# What Makes a Better Minibinder for an Acyl-CoA Dehydrogenase C-Terminal Domain

The target is an acyl-CoA dehydrogenase/oxidase C-terminal domain-containing protein from Actinomycetes.

Target sequence: MVDVPFLGPVLADDLARHLDTERGDATIAVDGLAFDTRGYRRALLISGTTVLAAELDTDHCGADLTRVTTGIAGSPRRVGEVAADTAGRWRALALVATAADLLGAARGAHALAGDYAKIREQYGKTIGSYQAVAHLLAESLALIEGSISILRHAAWAVDELEPAAALHAARVAKVYCGRATRTVCETAVQVHGGIGNTWDCPAHVYLRRALTSTELWPVSLKEVGRGLS

Starting binder sequence: DRAALDGFWYAFARFWLIMEDDDDGDELYEEAYEELSELWQTYARKLAAVFEDLSQGRLTEAEMRERSEEATAEFHDDGARAMVRAFERRQ

Computed backbone of the complex, before any changes:
């Protein structure tokens, strides 16, 4: 279970506990970009089984409404090595934790859309009473129910299975939850109509978070297909 | 039970993601995918009917939850059987 507001620093601390290095002072970087960087000066990253550290380029910050990102400065320096099984388990944990963050965004967006559908009226009825809107919200609920179960399975796998099996379960959860969350958030924007893309409505904030979180540790559909036969 | 439900959804997600992609699995699981797609649509329609009844004042929130849980259990039961049939056909 990961339900902290700073996913990057939590993952960095978990990685660091396998090394003789300071904890609590870093976030995580992926492909040259660190995330959840408010209050942090450096990031950890992993390449194969090698753990590296880099300083953050605090002069060049990017941010969406829900997450601050920062480029790294200079070349990363090696700080240690972890066992292959440790790296695999950490990657599975990162995927599960990111899927949990996605599910949180989906639940928030769905609640927002549901609340709006109950109060907004057009043509004398709440919009939630029209079949097209009800069907969209029903599909969102089904996606969320499935995502909860899939995430629970993956979290169990990280705790109980061999790292390769845990990683596979985590990949399935990451892809399914990412796609489900995007759909749920897009529905929330659609249900809000014209206001869904304005700063007065948080539906687009959930969608932006879903899109950025999906791109963390991207997983291809080929990777989730292995072992199905 | 809950472990069985979680396992079902995991298996469903693997089938659904692979079959929605046009590369892998289509030929091996096509019949099961079609069946699961129909079951999903039936599930969504049942949930939509529940939302419509709630919005028109014909259900309480508690009744809505109960009917939604029943629809979910039905999808689980029917979907699990469909996947079992697919595995048996391959043997």
């Amino acid at each position: 279970m990961v339900d902290v507001p700073f996913l990057g620093p939590v993952l960095a601390d978990d990685l660091a506990r396998h090394l003789d290095t300071e904890r609590g002072d870093a976030t995580i970087a992926v492909d040259g970009l660190a995330f959840d960087t408010r209050g942090y000066r450096r990031a950890l990253l992993i390449s194969g089984t090698t753990v590296l550290a880099a300083e953050l380029d605090t002069d060049h910050c990017g941010a969406d409404l829900t997450r601050v990102t920062t480029g790294i400065a200079g070349s990363p320096r090696r700080v240690g090595e972890v066992a292959a099984d440790t790296a695999g388990r950490w990657r599975a944990l990162a995927l599960v934790a990111t899927a949990a963050d996605l599910l949180g965004a989906a639940r928030g967006a769905h609640a927002l859309a549901g609340d709006y559908a109950k109060i907004r009226e057009q043509y004398g009825k709440t919009i939630g009473s029209y079949q097209a809107v009800a069907h969209l919200l029903a599909e969102s609920l089904a996606l969320i129910e499935g995502s909860i179960s899939i995430l629970r399975h993956a979290a169990w796998a990280v705790d109980e299975l061999e790292p390769a099996a845990a990683l596979h379960a985590a990949r399935v959860a990451k892809v399914y939850c990412g796609r489900a969350t995007r759909t749920v958030c897009e529905t929330a924007v659609q249900v809000h109509g014209g206001i869904g893309n304005t700063w007065d409505c948080p539906a687009h904030v959930y969608l932006r978070r879903a899109l950025t979180s999906t791109e963390l540790w991207p997983v291809s559909l080929k990777e989730v297909g292995r072992g199905l036969s | 039970d809950r472990a069985a439900l979680d396992g079902f959804w995991y298996a469903f997600a693997r089938f659904w993601l692979i079959m929605e992609d046009d590369d892998d699995g289509d030929e091996l699981y096509e019949e099961a995918y079609e069946e699961l797609s129909e079951l999903w649509q039936t599930y969504a329609r049942k949930l939509a009917a529940v939302f419509e009844d709630l919005s028109q004042g014909r259900l309480t929130e508690a009744e809505m939850r109960e009917r939604s849980e029943e629809a979910t259990a039905e999808f689980h039961d029917d979907g699990a059987r469909a996947m079992v049939r697919a595995f048996e056909r391959r043997q």

Every structure and every verdict below comes from computation; no binding has been measured.

1. The starting design is the first incumbent. In the middle of its helix 2 sits a small residue, A48. What happens with the mutation A48→Y?
Prediction: the variant is strongly disfavored by the calculation, and the incumbent stays. A48 packs against the target's A134 and H135. The model finds no reliable placement for Y48, so its new contacts cannot be read. A likely reason is size: alanine fits close to these residues, while tyrosine brings a large ring that needs room.

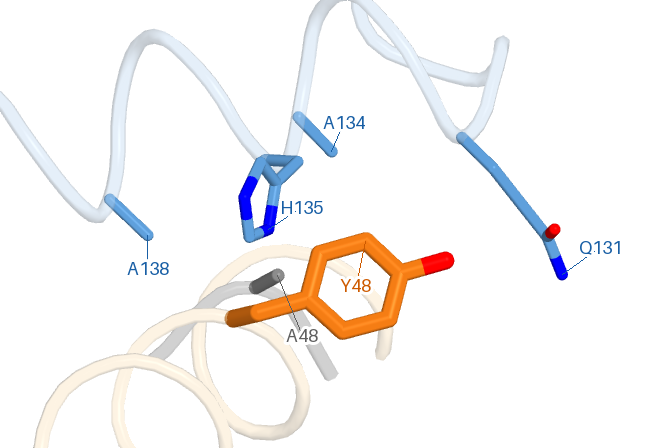
A48→Y on the binder, with the old side chain in gray, the new one in orange and the target's Q131, A134, H135 and A138 in blue. These views use one predicted model apiece and draw its polar contacts as dashes; some don't hold up in repeat predictions, and the text doesn't count them.

2. Near the start of helix 1, D6 faces a positively charged target residue, R152. How does the incumbent fare with D6→S?
Prediction: computed binding goes down by a wide margin, so D6 is kept. The aspartate forms a salt bridge with the target's R152, hydrogen-bonds to S149 and packs on both. S6 has no dependable modelled position. Serine is shorter and uncharged, so it cannot replace the salt bridge, and that loss probably matters here.

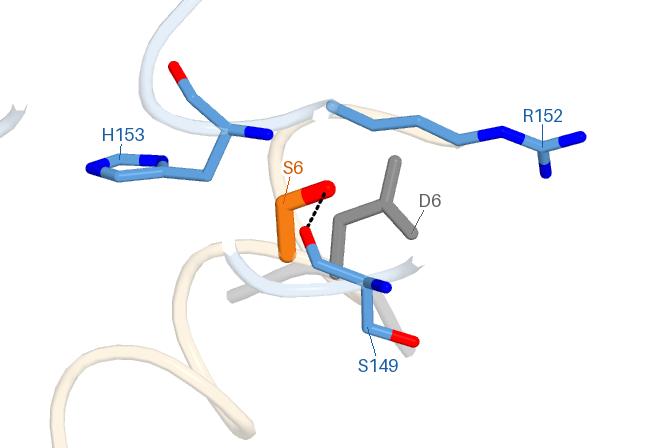
D6→S on the binder, shown with the target's S149, R152 and H153.

3. R14, also on helix 1, lies beside a mixed patch of the target, part polar and part greasy. Does R14→Q help or hurt?
Prediction: the mutation is favored by the calculation, and the variant becomes the new incumbent. R14 packs on the target's H168, V172 and L228, and its side chain hydrogen-bonds to the backbone of G227. Q14 keeps only the packing on V172 and L228, while W9 elsewhere gains contact with I150. The contacts at position 14 shrink, so they don't explain the gain. Perhaps a neutral side chain simply suits this patch better than a charged one.

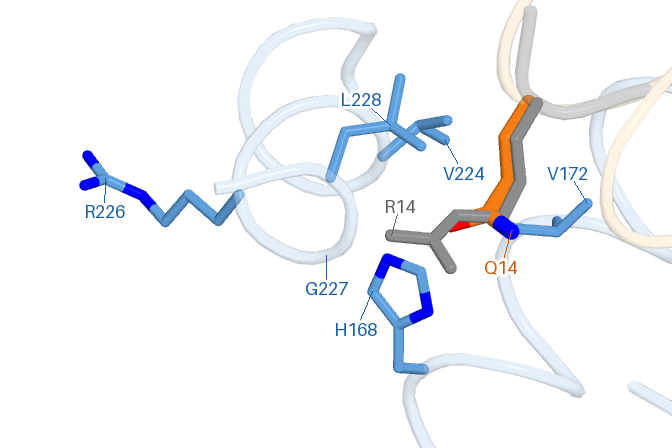
R14→Q on the binder, shown with the target's H168, V172, V224, R226, G227 and L228.

4. The incumbent now carries Q14. Further along helix 1, E20 sits opposite the target's R179. What does E20→A do?
Prediction: the variant is less likely to bind, by the model, and the incumbent remains. E20 makes a salt bridge with R179, whereas A20 holds no lasting contact with the target. Alanine has neither the charge nor the length to answer an arginine, which plausibly accounts for the decline.

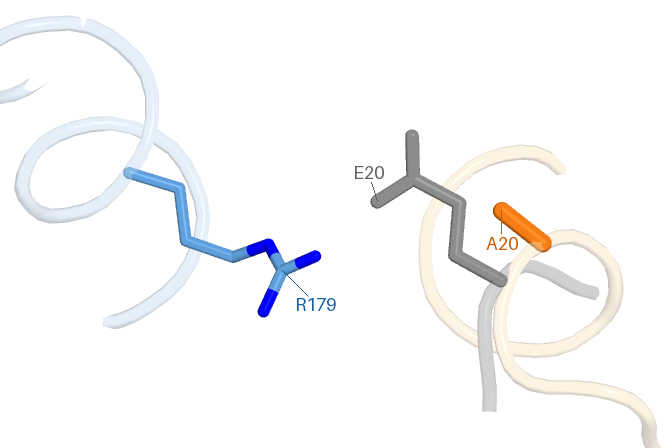
E20→A on the binder, shown with the target's R179.

5. Y10 is an aromatic residue on the target-facing side of helix 1. Could a long, positively charged chain, Y10→K, take its place?
Prediction: the modelled interface deteriorates badly, and Y10 stays. The tyrosine packs on the target's H153, A169 and V172. K10 cannot be placed with any confidence, so there are no new contacts to interpret. Lysine gives up the flat aromatic ring and adds a charge next to nonpolar A169 and V172, a poor exchange on general chemical grounds.

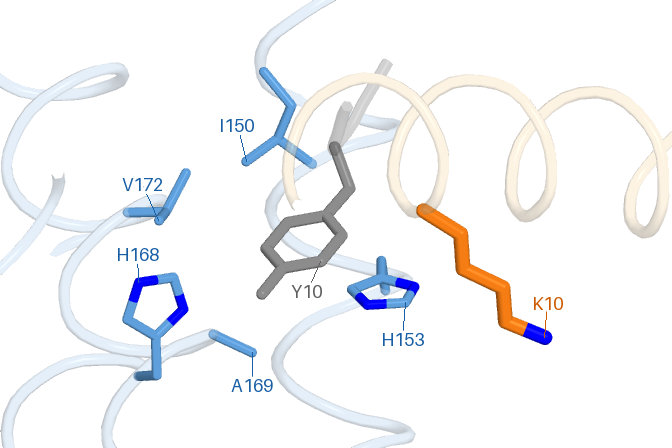
Y10→K on the binder, laid onto the earlier design's pose, with the target's I150, H153, H168, A169 and V172.

6. On helix 2, L47 points at a greasy stretch of the target. What if the leucine becomes an aromatic residue, L47→Y?
Prediction: this mutation is expected to weaken binding greatly, and the incumbent is unchanged. L47 packs on the target's A138 and A142, while Y47 packs on L141 instead. Other contacts disappear too: W40 with A142, F51 with L137, and the salt bridge between E61 and K118. The bulkier, more polar tyrosine may not fit where leucine does, with effects reaching its neighbors.

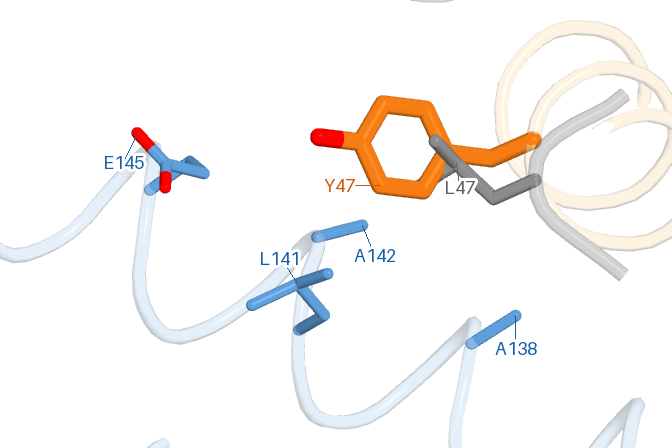
L47→Y on the binder, shown with the target's A138, L141, A142 and E145.

7. One helical turn earlier, Y43 lies near both a small nonpolar residue, A142, and an acidic one, E145. Is Y43→R a useful way to reach the acid?
Prediction: computed binding falls, though not drastically, and Y43 is retained. R43 still packs on the target's A142 and adds a salt bridge with E145, while W40 gains a hydrogen bond to E139. Against that, L47 loses its contact with A142, and E61 loses its salt bridge with K118. The new charge pair apparently doesn't repay the loss of the tyrosine ring and the changes around it.

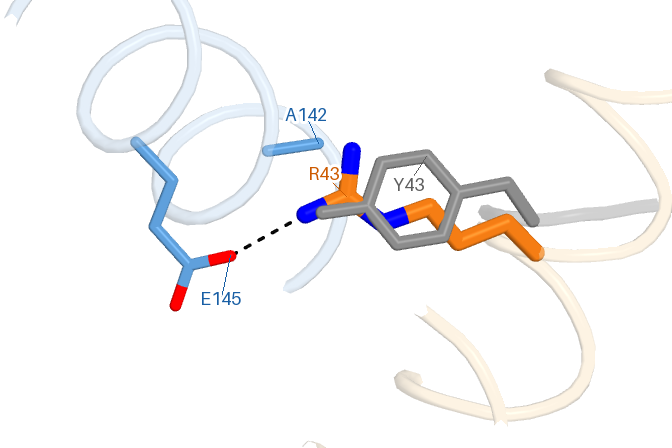
Y43→R on the binder, shown with the target's A142 and E145.

8. W9, on helix 1, is a large aromatic residue. Will a smaller one, W9→F, serve as well?
Prediction: the calculation disfavors the variant heavily, leaving the incumbent in place. Yet W9 and F9 pack on the same three target residues, G146, S149 and I150. The listed contacts therefore don't explain the drop. Tryptophan's larger surface may count for something, but that is only a guess.

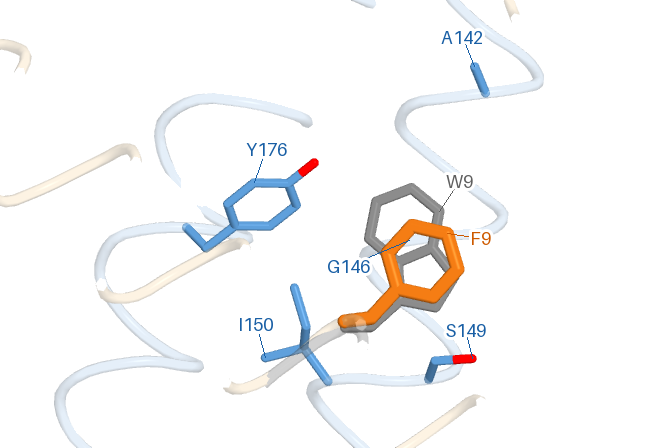
W9→F on the binder, shown with the target's A142, G146, S149, I150 and Y176.

9. Helix 2 has its own tryptophan, W40, near its start. Here the question is whether a greasy but non-aromatic side chain, W40→L, is enough.
Prediction: it is much less likely to bind, by the model, so W40 stays. The tryptophan packs on the target's A142 and L143, and L40 keeps no stable contact. A44 picks up packing on E139, but E61 no longer pairs with K118. Leucine is nonpolar too, so the missing ingredient is probably size and reach.

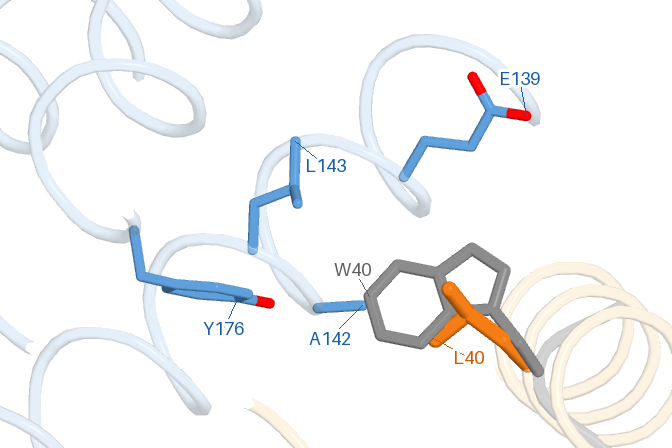
W40→L on the binder, shown with the target's E139, A142, L143 and Y176.

10. Position 43 comes up again, this time with its aromatic character preserved. What does Y43→W do to the incumbent?
Prediction: the modelled interface worsens sharply, and Y43 is kept once more. The tyrosine packs on the target's A142, but W43 has no trustworthy pose. Since tryptophan is aromatic as well, a ring alone doesn't seem to be sufficient; its extra bulk may be the difficulty.

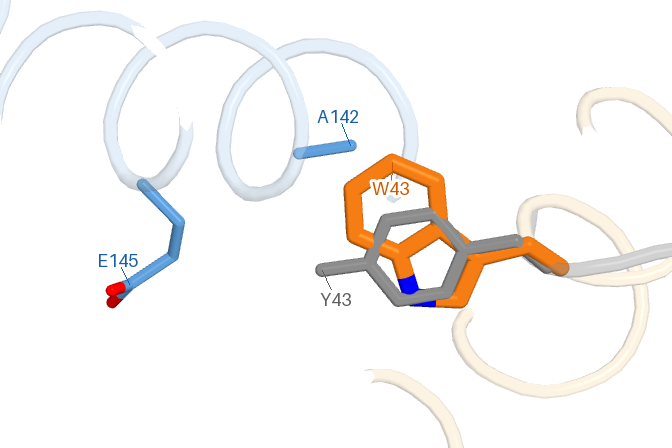
Y43→W on the binder, shown with the target's A142 and E145.

11. Back at position 47, a histidine offers a ring smaller than tyrosine's. How does L47→H compare with the incumbent's leucine?
Prediction: binding is computed to be far weaker, and L47 remains. Leucine packs on the target's A138 and A142, whereas H47 only grazes A138 and L141. W40 gains packing on E139, while the salt bridge from E61 to K118 is lost. Histidine is more polar than leucine, which probably suits this nonpolar surface less well.

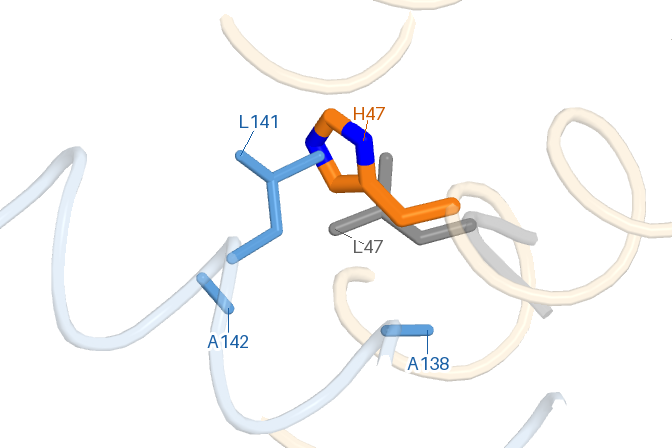
L47→H on the binder, shown with the target's A138, L141 and A142.

12. F15 sits on helix 1, close to the target's L228. Would a charged side chain, F15→R, be tolerated there?
Prediction: the variant is disfavored by a large margin, and the incumbent keeps F15. The phenylalanine packs on L228, and the model offers no secure position for R15. Trading a greasy ring for a positive charge beside a leucine is likely to be unfavorable.

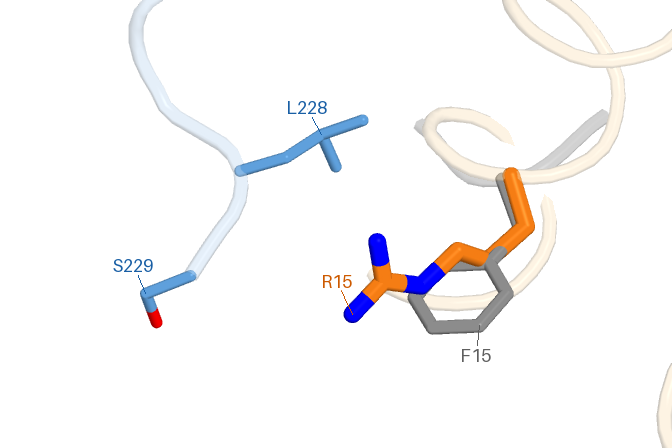
F15→R on the binder, shown with the target's L228 and S229.

13. A13 is a small residue on helix 1, near the target's I150 and Y176. Can a longer nonpolar chain, A13→M, gain more contact?
Prediction: computed binding drops steeply, so the alanine is retained. A13 packs on I150 and Y176, but M13 is not confidently placed. Both side chains are nonpolar, which leaves size as the likelier problem: methionine may simply need more space than is available.

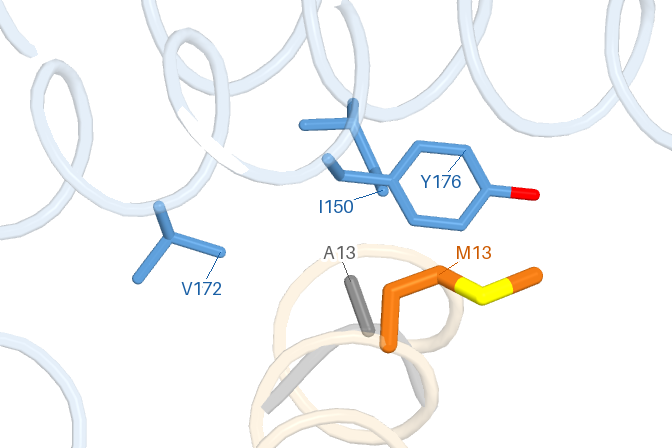
A13→M on the binder, shown with the target's I150, V172 and Y176.

14. Position 48 returns with a side chain smaller than tyrosine and fully nonpolar. Does A48→L fit beside A134 and H135?
Prediction: the variant is expected to bind much more weakly, and A48 stays in the incumbent. As with tyrosine at this position, the packing on the target's A134 and H135 gives way to a side chain with no reliable pose. Because leucine has no polar group, bulk looks like the more probable obstacle.

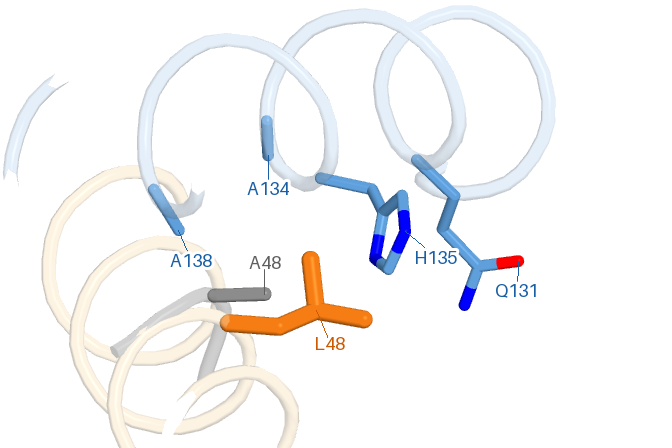
A48→L on the binder, shown with the target's Q131, A134, H135 and A138.

15. Further along helix 2, E52 is a charged residue beside the target's Q131. What follows from removing the charge but keeping nearly the same shape, E52→Q?
Prediction: the mutation is predicted to strengthen binding, and the variant becomes the incumbent, now with Q14 and Q52. E52 packs on Q131. Q52 keeps that contact, adds packing on A134, and its side chain hydrogen-bonds to the backbone of S129. A neutral amide plausibly suits this spot better than a carboxylate.

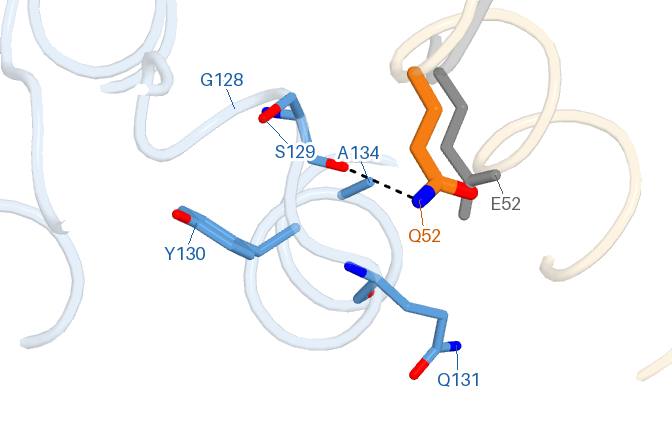
E52→Q on the binder, shown with the target's G128, S129, Y130, Q131 and A134.

16. I18, on helix 1, packs against the target's G225 and L228. Can a lysine stand in for this greasy residue, as I18→K?
Prediction: the modelled interface improves, and this variant replaces the incumbent. K18 still packs on G225 and L228. Elsewhere, R2 gains a hydrogen bond to S149, L17 packs on L221 and D21 on K222. In exchange, Y10 loses its hydrogen bond to H168, Q14 its packing on H168, and L17 its contact with R179. Lysine's long carbon chain can probably maintain the packing while its charged end stays in water.

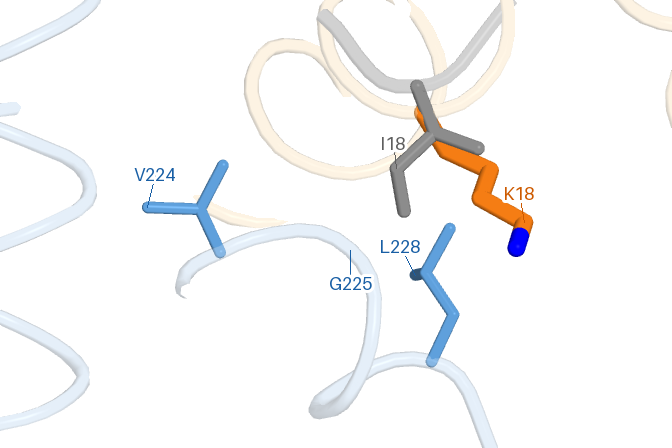
I18→K on the binder, shown with the target's V224, G225 and L228.

The last incumbent is the overall best. It carries R14→Q, E52→Q and I18→K, and its computed binding is far above that of the starting design.

Final binder sequence: DRAALDGFWYAFAQFWLKMEDDDDGDELYEEAYEELSELWQTYARKLAAVFQDLSQGRLTEAEMRERSEEATAEFHDDGARAMVRAFERRQ

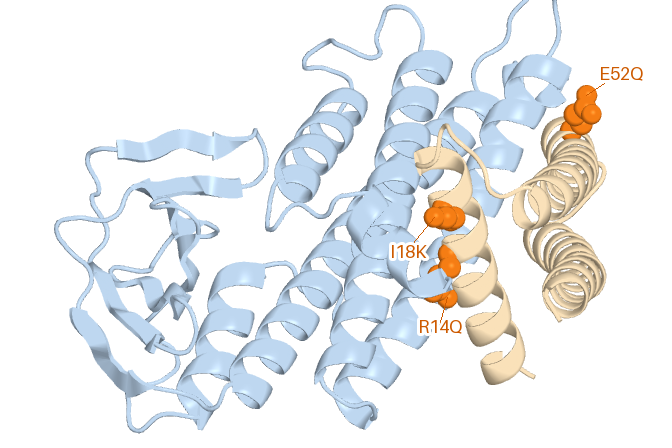
The whole final complex, with the target in pale blue, the binder in pale orange and the side chains that differ from the start as orange spheres.

What does this target want from a binder? On helix 1, the predictions favor acids facing its arginines: D6 for R152 and E20 for R179. They favor aromatic Y10 near H153, A169 and V172, and tryptophan rather than phenylalanine at position 9, although the contacts don't show why. A13 should stay small beside I150 and Y176, and arginine is best avoided at position 15.

On helix 2, W40 and L47 cover the nonpolar surface around A138, A142 and L143. Leucine is too little at position 40, while tyrosine and histidine are poor substitutes at 47. Tyrosine is preferred at 43 over both arginine and tryptophan, and alanine at 48 over both tyrosine and leucine.

Polar changes are not ruled out. Glutamine is favored at 14 and 52, and lysine at 18, where it keeps its predecessor's packing. The general advice the predictions favor is to match charge with opposite charge, keep small residues where space seems tight, and treat a new salt bridge with caution: the one gained by R43 does not rescue that variant.